# Reshaping a nanobody against a PAAR domain-containing protein

Our starting design is a 125-residue nanobody, modelled with all three CDR loops and part of its framework against a PAAR domain-containing protein from Enterobacterales. Every structure and outcome here comes from prediction, and nothing has been measured.

The target: MPQYTNEITPEIIHTLNNPYSESDLATFRETESKFITDELSKRTAATVVAIYRHATEGALTRNGGSLHNTSARSCILDDDGTERRFGLVGDEVIYPNGEMAKIVSGTGELLKSNGRSLALVGSLLDDGDIIVSTPQGVRMLVEYDDMHFGGDFLKPEA

The starting nanobody: QVQLVESGGGSVQAGGSLRLSCAASGSTFLIDILGWFRQAPGKEREGVAALEKIRGRTYYANSVKGRFTVSLDNAKNTVYLQMNSLKPEDTALYYCAAFRILYSIATGPRPTTYWGQGTQVTVSA

Here is the predicted structure of the unmutated complex.
Amino acid sequence: MPQYTNEITPEIIHTLNNPYSESDLATFRETESKFITDELSKRTAATVVAIYRHATEGALTRNGGSLHNTSARSCILDDDGTERRFGLVGDEVIYPNGEMAKIVSGTGELLKSNGRSLALVGSLLDDGDIIVSTPQGVRMLVEYDDMHFGGDFLKPEA
Amino acid sequence: QVQLVESGGGSVQAGGSLRLSCAASGSTFLIDILGWFRQAPGKEREGVAALEKIRGRTYYANSVKGRFTVSLDNAKNTVYLQMNSLKPEDTALYYCAAFRILYSIATGPRPTTYWGQGTQVTVSA
């Protein structure tokens, strides 16, 4: 099961900076998708400075914990056809010894589900651990050099 | 799953103004772009204006630049379209749309679109 980190690779930069292929364009509804995709392709003036992948069930922590029993109302369908539920601040990581820790930082006021911020690769736990990877590879926040996410982004919440 | 509900449509004389609203609900954290599209009778649906939810960049069709402004109240997950200096050619059914982008290395970004039911705008000469 692949795990995805916040590392910016040449492949990630290529994906973010290049317009859709001709086959991708052929599969979109022409009028509604073309307006958005044309405008998105004009993003080349800004530089990607960070990515933050959304953490789902199966996300791993630095100290060997695994995220389970995630609380968001929505799942993501990954490229491999697997559905994985998004995690939220307050959700728990379980360690091999059976101990647990709570996620305490996430998207803050930037994004919420059920009034709770979303967990990310880079979210802190209440035991000092950190989420370092997630098994879904298609959903991320992208920080460009012309923007800021706000002062509560990834700061401990409770 | 995202639901979109438009409001604020109506009839106005040329030169007038209207403000459309679109309230998003459900898993709104999935939304990357909120936008406005319109369809006049006998014509294809066309993009009008859009806003990136997090980055805040705005995009406008050339036909509405300087007259229309898109904005977002992020706390309410509500996008607005302020339409000034309206012309008869702005007459159309206006749709709110939300776009979710998935970033696949294998296939590139892939938008998924959620649509509202539409709200009618009629501009008389």
């Amino acid at each position: 099961m692949p795990q995805y980190t916040n590392e910016i690779t040449p492949e990630i930069i290529h994906t973010l900076n290049n317009p859709y292929s001709e086959s991708d364009l052929a599969t979109f509804r022409e009028t509604e998708s073309k307006f958005i995709t044309d405008e998105l392709s004009k993003r080349t003036a800004a530089t990607v400075v960070a990515i933050y992948r959304h953490a789902t069930e199966g996300a791993l922590t630095r100290n060997g914990g695994s995220l389970h029993n995630t609380s968001a109302r929505s799942c993501i369908l990954d490229d491999d056809g697997t559905e994985r539920r998004f995690g939220l601040v307050g959700d728990e990581v379980i360690y091999p010894n059976g101990e647990m820790a709570k996620i305490v930082s996430g998207t803050g006021e930037l994004l919420k589900s059920n009034g709770r911020s979303l967990a990310l690769v880079g979210s802190l736990l209440d035991d000092g651990d950190i989420i370092v990877s997630t098994p879904q590879g298609v959903r991320m926040l992208v920080e460009y050099d012309d923007m800021h996410f706000g002062g509560d982004f990834l700061k401990p919440e409770a | 799953q995202v639901q979109l509900v438009e409001s604020g449509g109506g009839s106005v004389q040329a030169g007038g103004s209207l403000r459309l609203s679109c309230a998003a609900s459900g898993s709104t954290f999935l939304i990357d772009i909120l936008g406005w599209f319109r369809q006049a009778p006998g014509k294809e649906r066309e993009g009008v204006a859009a806003l990136e939810k997090i980055r805040g960049r705005t995009y406008y069709a050339n036909s509405v630049k300087g007259r229309f402004t898109v904005s977002l109240d992020n706390a309410k997950n509500t996008v607005y379209l302020q339409m000034n200096s309206l012309k008869p050619e702005d007459t159309a059914l206006y749709y709110c749309a939300a776009f979710r982008i998935l970033y696949s290395i294998a296939t590139g970004p892939r938008p998924t679109t959620y649509w509202g039911q539409g709200t009618q705008v009629t501009v008389s000469a």

Numbering is sequential along each chain, with no antibody scheme applied. In CDR1, Phe29 nestles among target Phe86, Leu111 and Leu118, while Asp32 pairs with target Arg139. CDR2 reaches target Tyr144 and Asp146, CDR3 runs past target Val138 toward Ile12, and the framework leans on the helix bearing target Glu32 and Phe35. We compare each variant with the baseline, the best design so far.

## L30F + I33H + F99L + P109V

This variant scores far below the baseline. Binder Leu30 had rested on target Phe86, Ile33 and Phe99 on target Ile36, and Pro109 on target Tyr20. The variant has no reliable pose, so we cannot trace the damage to any one mutation.

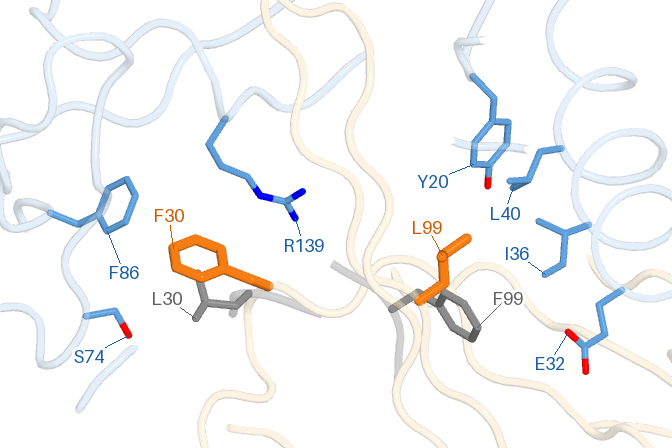
L30F and F99L with target Tyr20, Ile36, Phe86 and Arg139, showing old side chains in gray, new ones in orange and target residues in blue. Throughout, dashed lines are the polar contacts of just the one model drawn; the description keeps to bonds found in a majority of the models.

## F29L + F99R + Y103F + P109F

Predicted affinity falls steeply, again without a trustworthy pose. F29L shrinks the side chain beside target Phe86, and F99R puts a charge where a ring met target Ile36. Either could hurt, but so could the other CDR3 mutations.

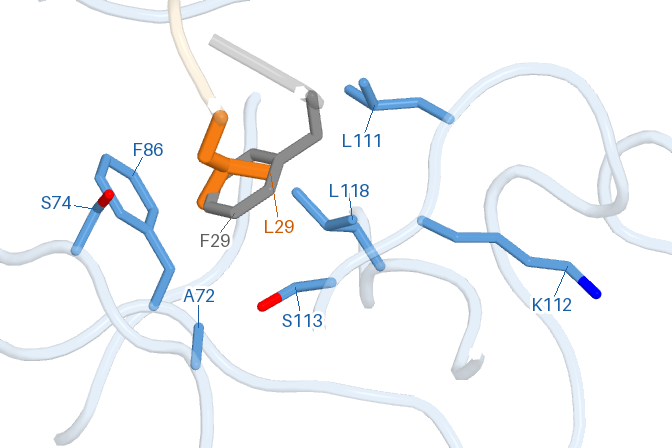
F29L among target Ser74, Phe86, Leu111 and Leu118.

## R100L

The predicted effect is positive. In CDR3, Arg100 only grazed target Arg139; leucine grazes it too, along with target Tyr20. Binder Leu102 gains packing on that arginine, while Phe29 loses its backbone hydrogen bond to it. Removing a positive charge from beside another plausibly explains the gain. We carry R100L forward.

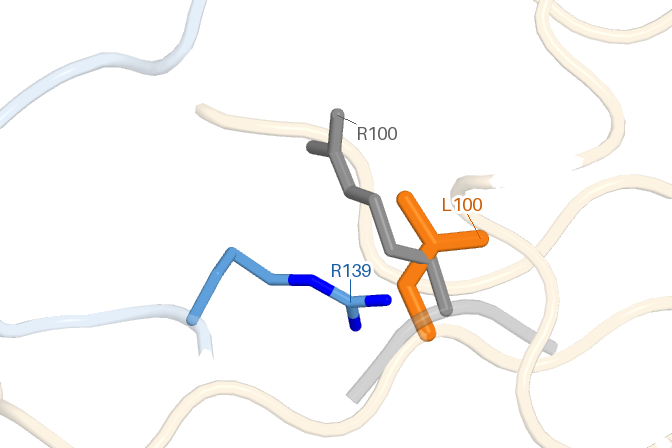
R100L beside target Arg139.

## A50R + R55W + Y103A + S104N

Together these score below the baseline. In CDR2, Arg50 gains a salt bridge to target Glu39, but Trp55 trades the one to target Asp146 for packing around Phe149. In CDR3, Ala103 abandons the tyrosine's contacts with target Leu16 and Met140, and Asn104 loses the hydrogen bond to target Asp79. The losses apparently outweigh the gains.

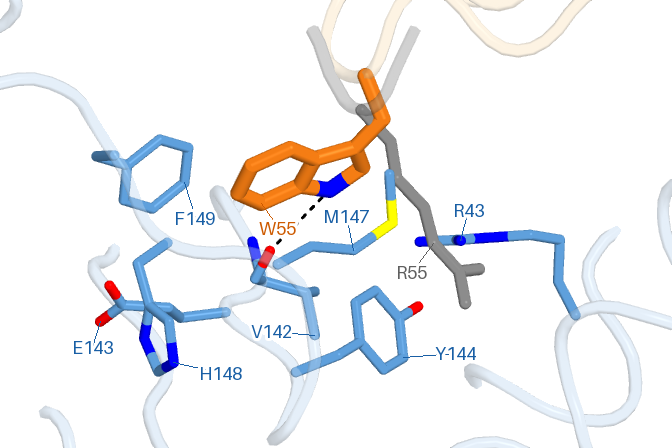
R55W near target Tyr144, Met147, His148 and Phe149.

## Y103R + A106R + P109R + P111I

These CDR3 mutations are predicted to stabilize the complex. Neither proline holds a steady contact in the baseline. Now Arg109 forms a salt bridge with target Asp24 and hydrogen bonds to the backbone of target Asn18 and Pro19, while Ile111 packs against the same aspartate.

Arg103 keeps the backbone bond to target Val138, and Arg106 just brushes target Asp79. Arginine's reach and charge seem well suited here, though no mutation is tested alone. All four join the baseline.

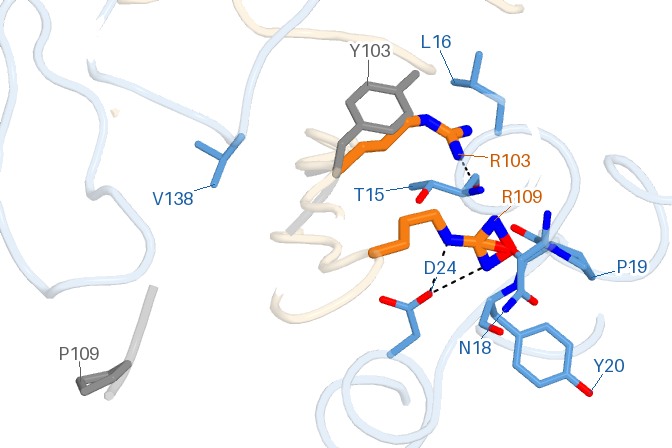
Y103R and P109R with target Thr15, Leu16, Pro19, Asp24 and Val138.

## F29I + R55K + L100Y + R109G

Here predicted affinity falls. Binder Ile29 covers less of the pocket than phenylalanine, letting go of target Ser74 and Ser113. Lys55 loses the salt bridge to target Asp146, and Gly109 the one to target Asp24. Tyr100 does pack on target Arg139, apparently too little to compensate.

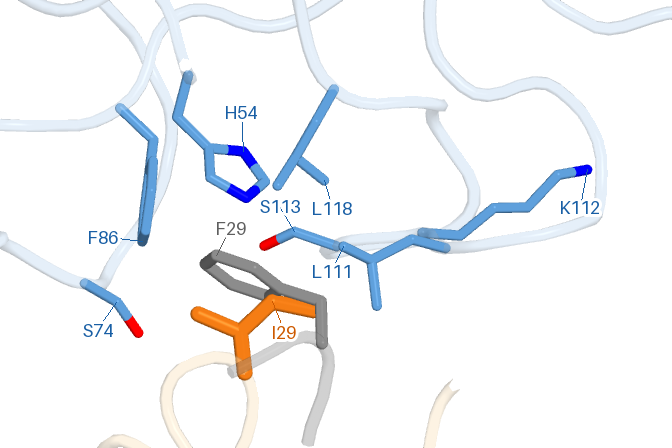
F29I among target Ser74, Phe86, Leu111, Ser113 and Leu118.

## I105V

This variant scores level with the baseline, which stays. At CDR3 position 105, valine packs on target Glu11 and Ile12 just as isoleucine does, so the extra carbon looks dispensable.

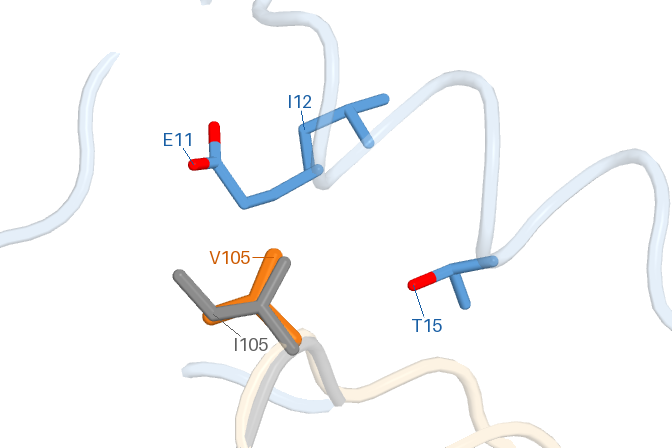
I105V beside target Glu11, Ile12 and Thr15.

## F29W + D32P + I54V + R106F

The predicted effect is strongly negative, and no dependable pose emerges. Proline at binder position 32 cannot keep the salt bridge to target Arg139 and may distort CDR1. That makes it a suspect, although the other mutations alter side chains facing target Phe86, Leu110 and Asp79.

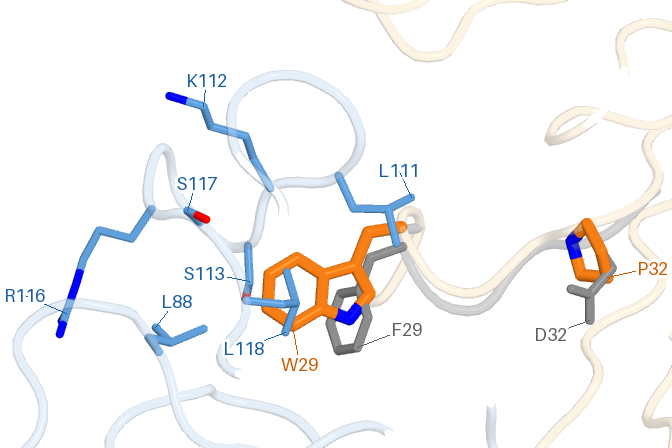
F29W and D32P, with the variant laid onto the baseline's pose, near target Leu111, Ser113 and Leu118.

## L102R + S104R + R109P + I111S

This set is predicted to destabilize the complex severely. Binder Arg102 only skims target Val138 and Arg139, where leucine packed, and brings like charges together. Arg104 drops the hydrogen bond to target Asp79, and Pro109 surrenders the arginine's whole network. Ser111 does bond to target Asp24, but Ile105 leaves its helix, suggesting that much of CDR3 loosens.

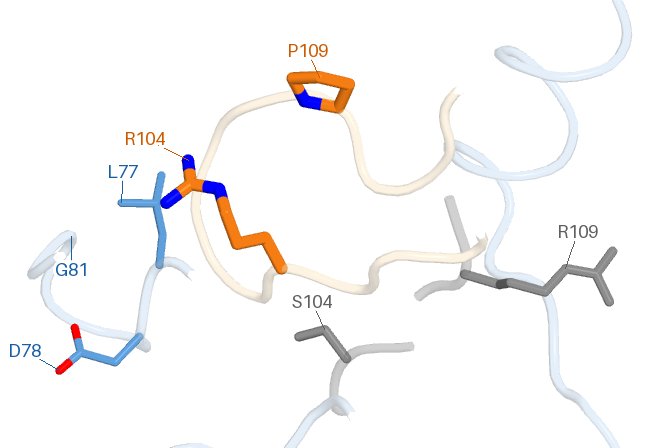
R109P and S104R, with the old binder laid onto the new pose, and target Leu77, Asp78 and Gly81.

## F29W + I33L + Y59Q + F99Y

Predicted affinity holds about steady, and we keep the baseline. Binder Trp29 fits the pocket around target Phe86 and also reaches His54, so tryptophan alone probably does not explain the earlier collapse. Leu33 shifts from target Ile36 to Leu40, Gln59 bonds to target Glu39's backbone, and Tyr99 still touches target Ile36.

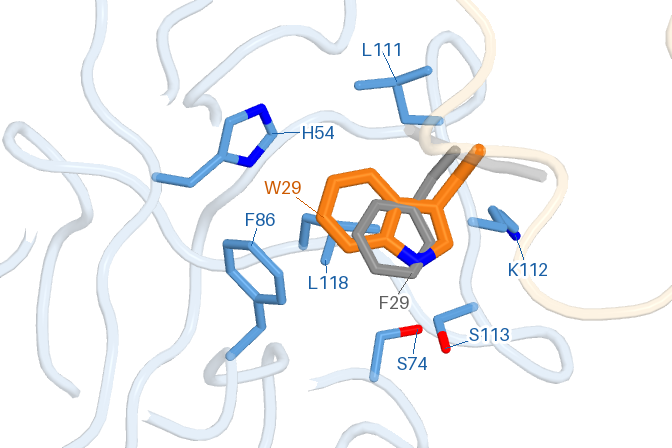
F29W among target His54, Phe86, Leu111 and Leu118.

## I105G

With this single mutation, predicted affinity falls sharply. Glycine loses the packing on target Glu11 and Ile12, and binder Thr107 stops packing on target Asp79. Since valine is tolerated, we can infer that this position needs some hydrophobic bulk, and perhaps the stiffness of a branched residue.

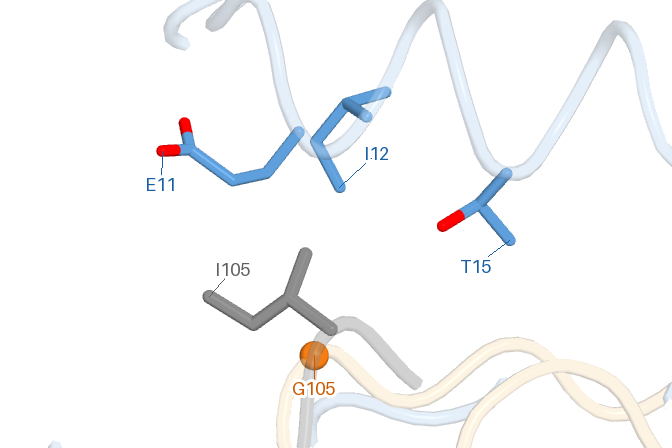
I105G next to target Glu11, Ile12 and Thr15.

## F99I

The predicted effect is neutral, leaving the baseline in place. Binder Phe99 packs on target Phe28 and Ile36, whereas isoleucine hardly reaches them. The ring's contacts seem to contribute little.

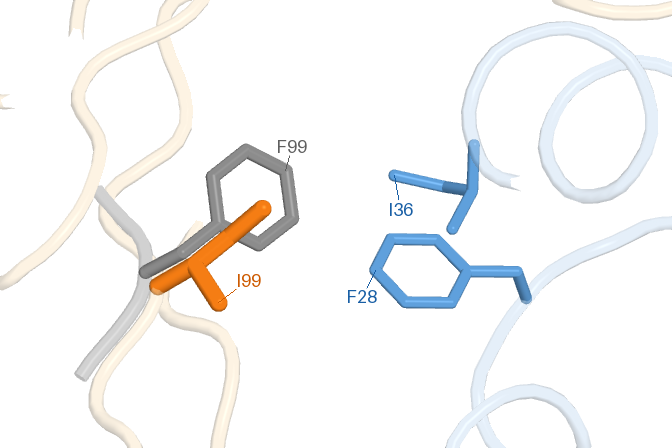
F99I facing target Phe28 and Ile36.

## S27Q + I54V + Y59H + I105V

This combination scores about even with the baseline and is not kept. Binder Gln27 replaces a hydrogen bond to target Ser74 with packing, Val54 releases target Leu111 but keeps Leu110 and Phe149, and His59 bonds to target Glu39's backbone. Val105 behaves as before. Modest swaps appear tolerable at these sites.

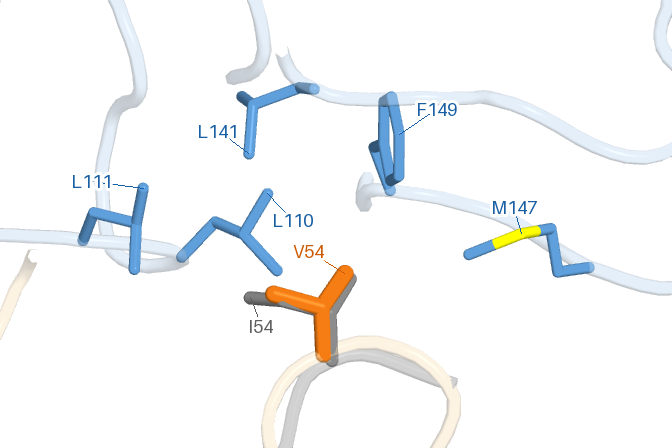
I54V near target Leu110, Leu111 and Phe149.

## K53V + F99I + L100I + T112I

Predicted affinity rises. Yet binder Val53, Ile99 and Ile112 make no lasting target contact, and Ile100 merely grazes target Arg139, so direct contacts do not explain it. Elsewhere, binder Ala61 gains target Phe35, Ile105 gains target Tyr4, and Arg109 bonds to target Thr15's backbone, while Ile54 loses packing. The loops may be settling differently. All four mutations are carried forward.

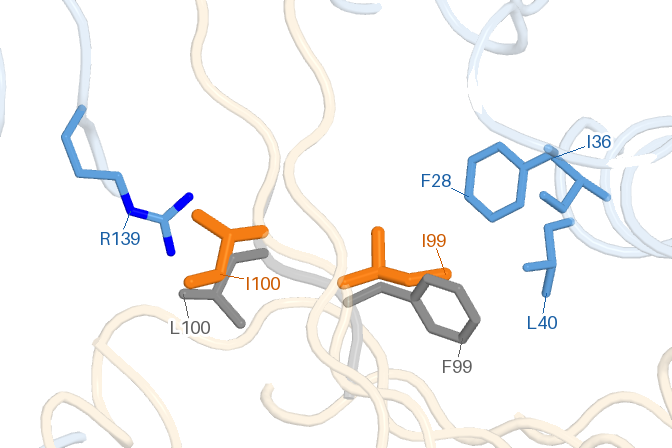
F99I and L100I with target Phe28, Ile36, Leu40 and Arg139.

## I101F

This CDR3 variant scores below the baseline. Phenylalanine keeps the backbone bond to target Arg139 and adds packing on target Tyr20 and Leu40. However, binder Glu44, Arg55 and Ala61 lose packing on target Thr31, Tyr144 and Phe35, respectively. The larger ring may nudge the nanobody out of place.

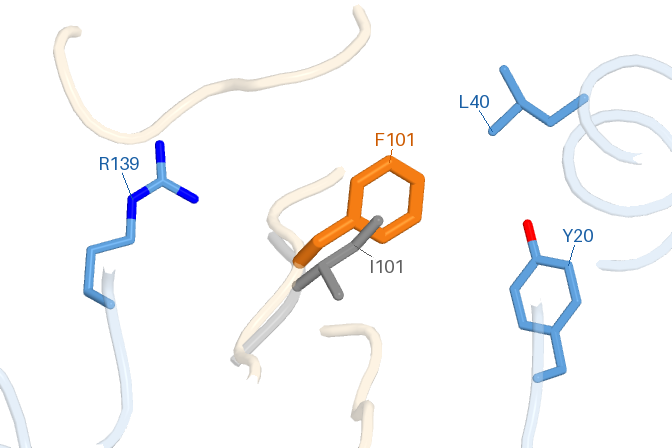
I101F among target Tyr20, Leu40 and Arg139.

## L102I

The mutation is predicted to destabilize the complex. Isoleucine keeps leucine's contact with target Val138 and adds Arg139, but binder Ala61, Ile105 and Arg109 each lose packing elsewhere. Branching nearer the backbone may shift CDR3, though the local contacts offer no clear reason.

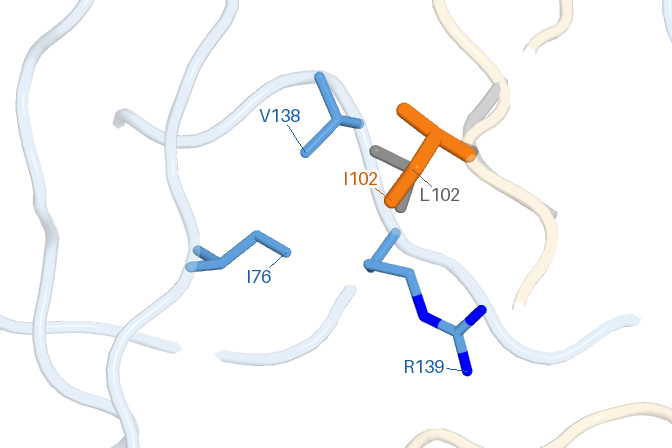
L102I beside target Ile76, Val138 and Arg139.

## What this target wants from a binder

The best design carries K53V + F99I + R100I + Y103R + A106R + P109R + P111I + T112I. It scores far above the start, with a confidently predicted interface.

Its sequence: QVQLVESGGGSVQAGGSLRLSCAASGSTFLIDILGWFRQAPGKEREGVAALEVIRGRTYYANSVKGRFTVSLDNAKNTVYLQMNSLKPEDTALYYCAAIIILRSIRTGRRIITYWGQGTQVTVSA

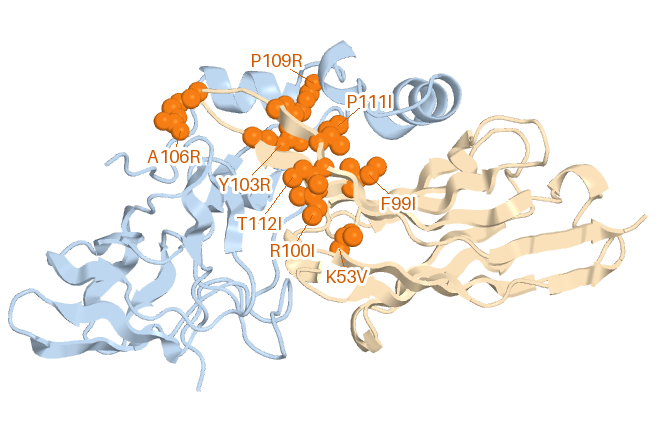
The final complex, with the target pale blue, the binder pale orange and side chains that differ from the start as orange spheres.

The predictions favor a branched hydrophobic residue, isoleucine or valine, at binder position 105 against target Glu11 and Ile12. Near target Arg139, they favor aliphatic side chains: leucine or isoleucine at 100, isoleucine at 101 and leucine at 102. These are the lessons that single mutations support.

With less certainty, they favor an aromatic ring at binder position 29 against target Phe86, Leu111 and Leu118, and complementary charges: binder Asp32 with target Arg139, and binder Arg55, Arg106 and Arg109 with target Asp146, Asp79 and Asp24, respectively. Binder Arg103 holds target Thr15, Leu16 and Val138, while Ser104 supplies a small hydrogen-bonding group for target Asp79. Positions 27, 54, 59 and 99 look more forgiving.

What the predictions disfavor is glycine at binder position 105, positive charge beside target Arg139, a bulky ring at 101, isoleucine at 102, and combinations that give up the salt bridges. An added local contact is no guarantee of higher predicted affinity when packing slips elsewhere.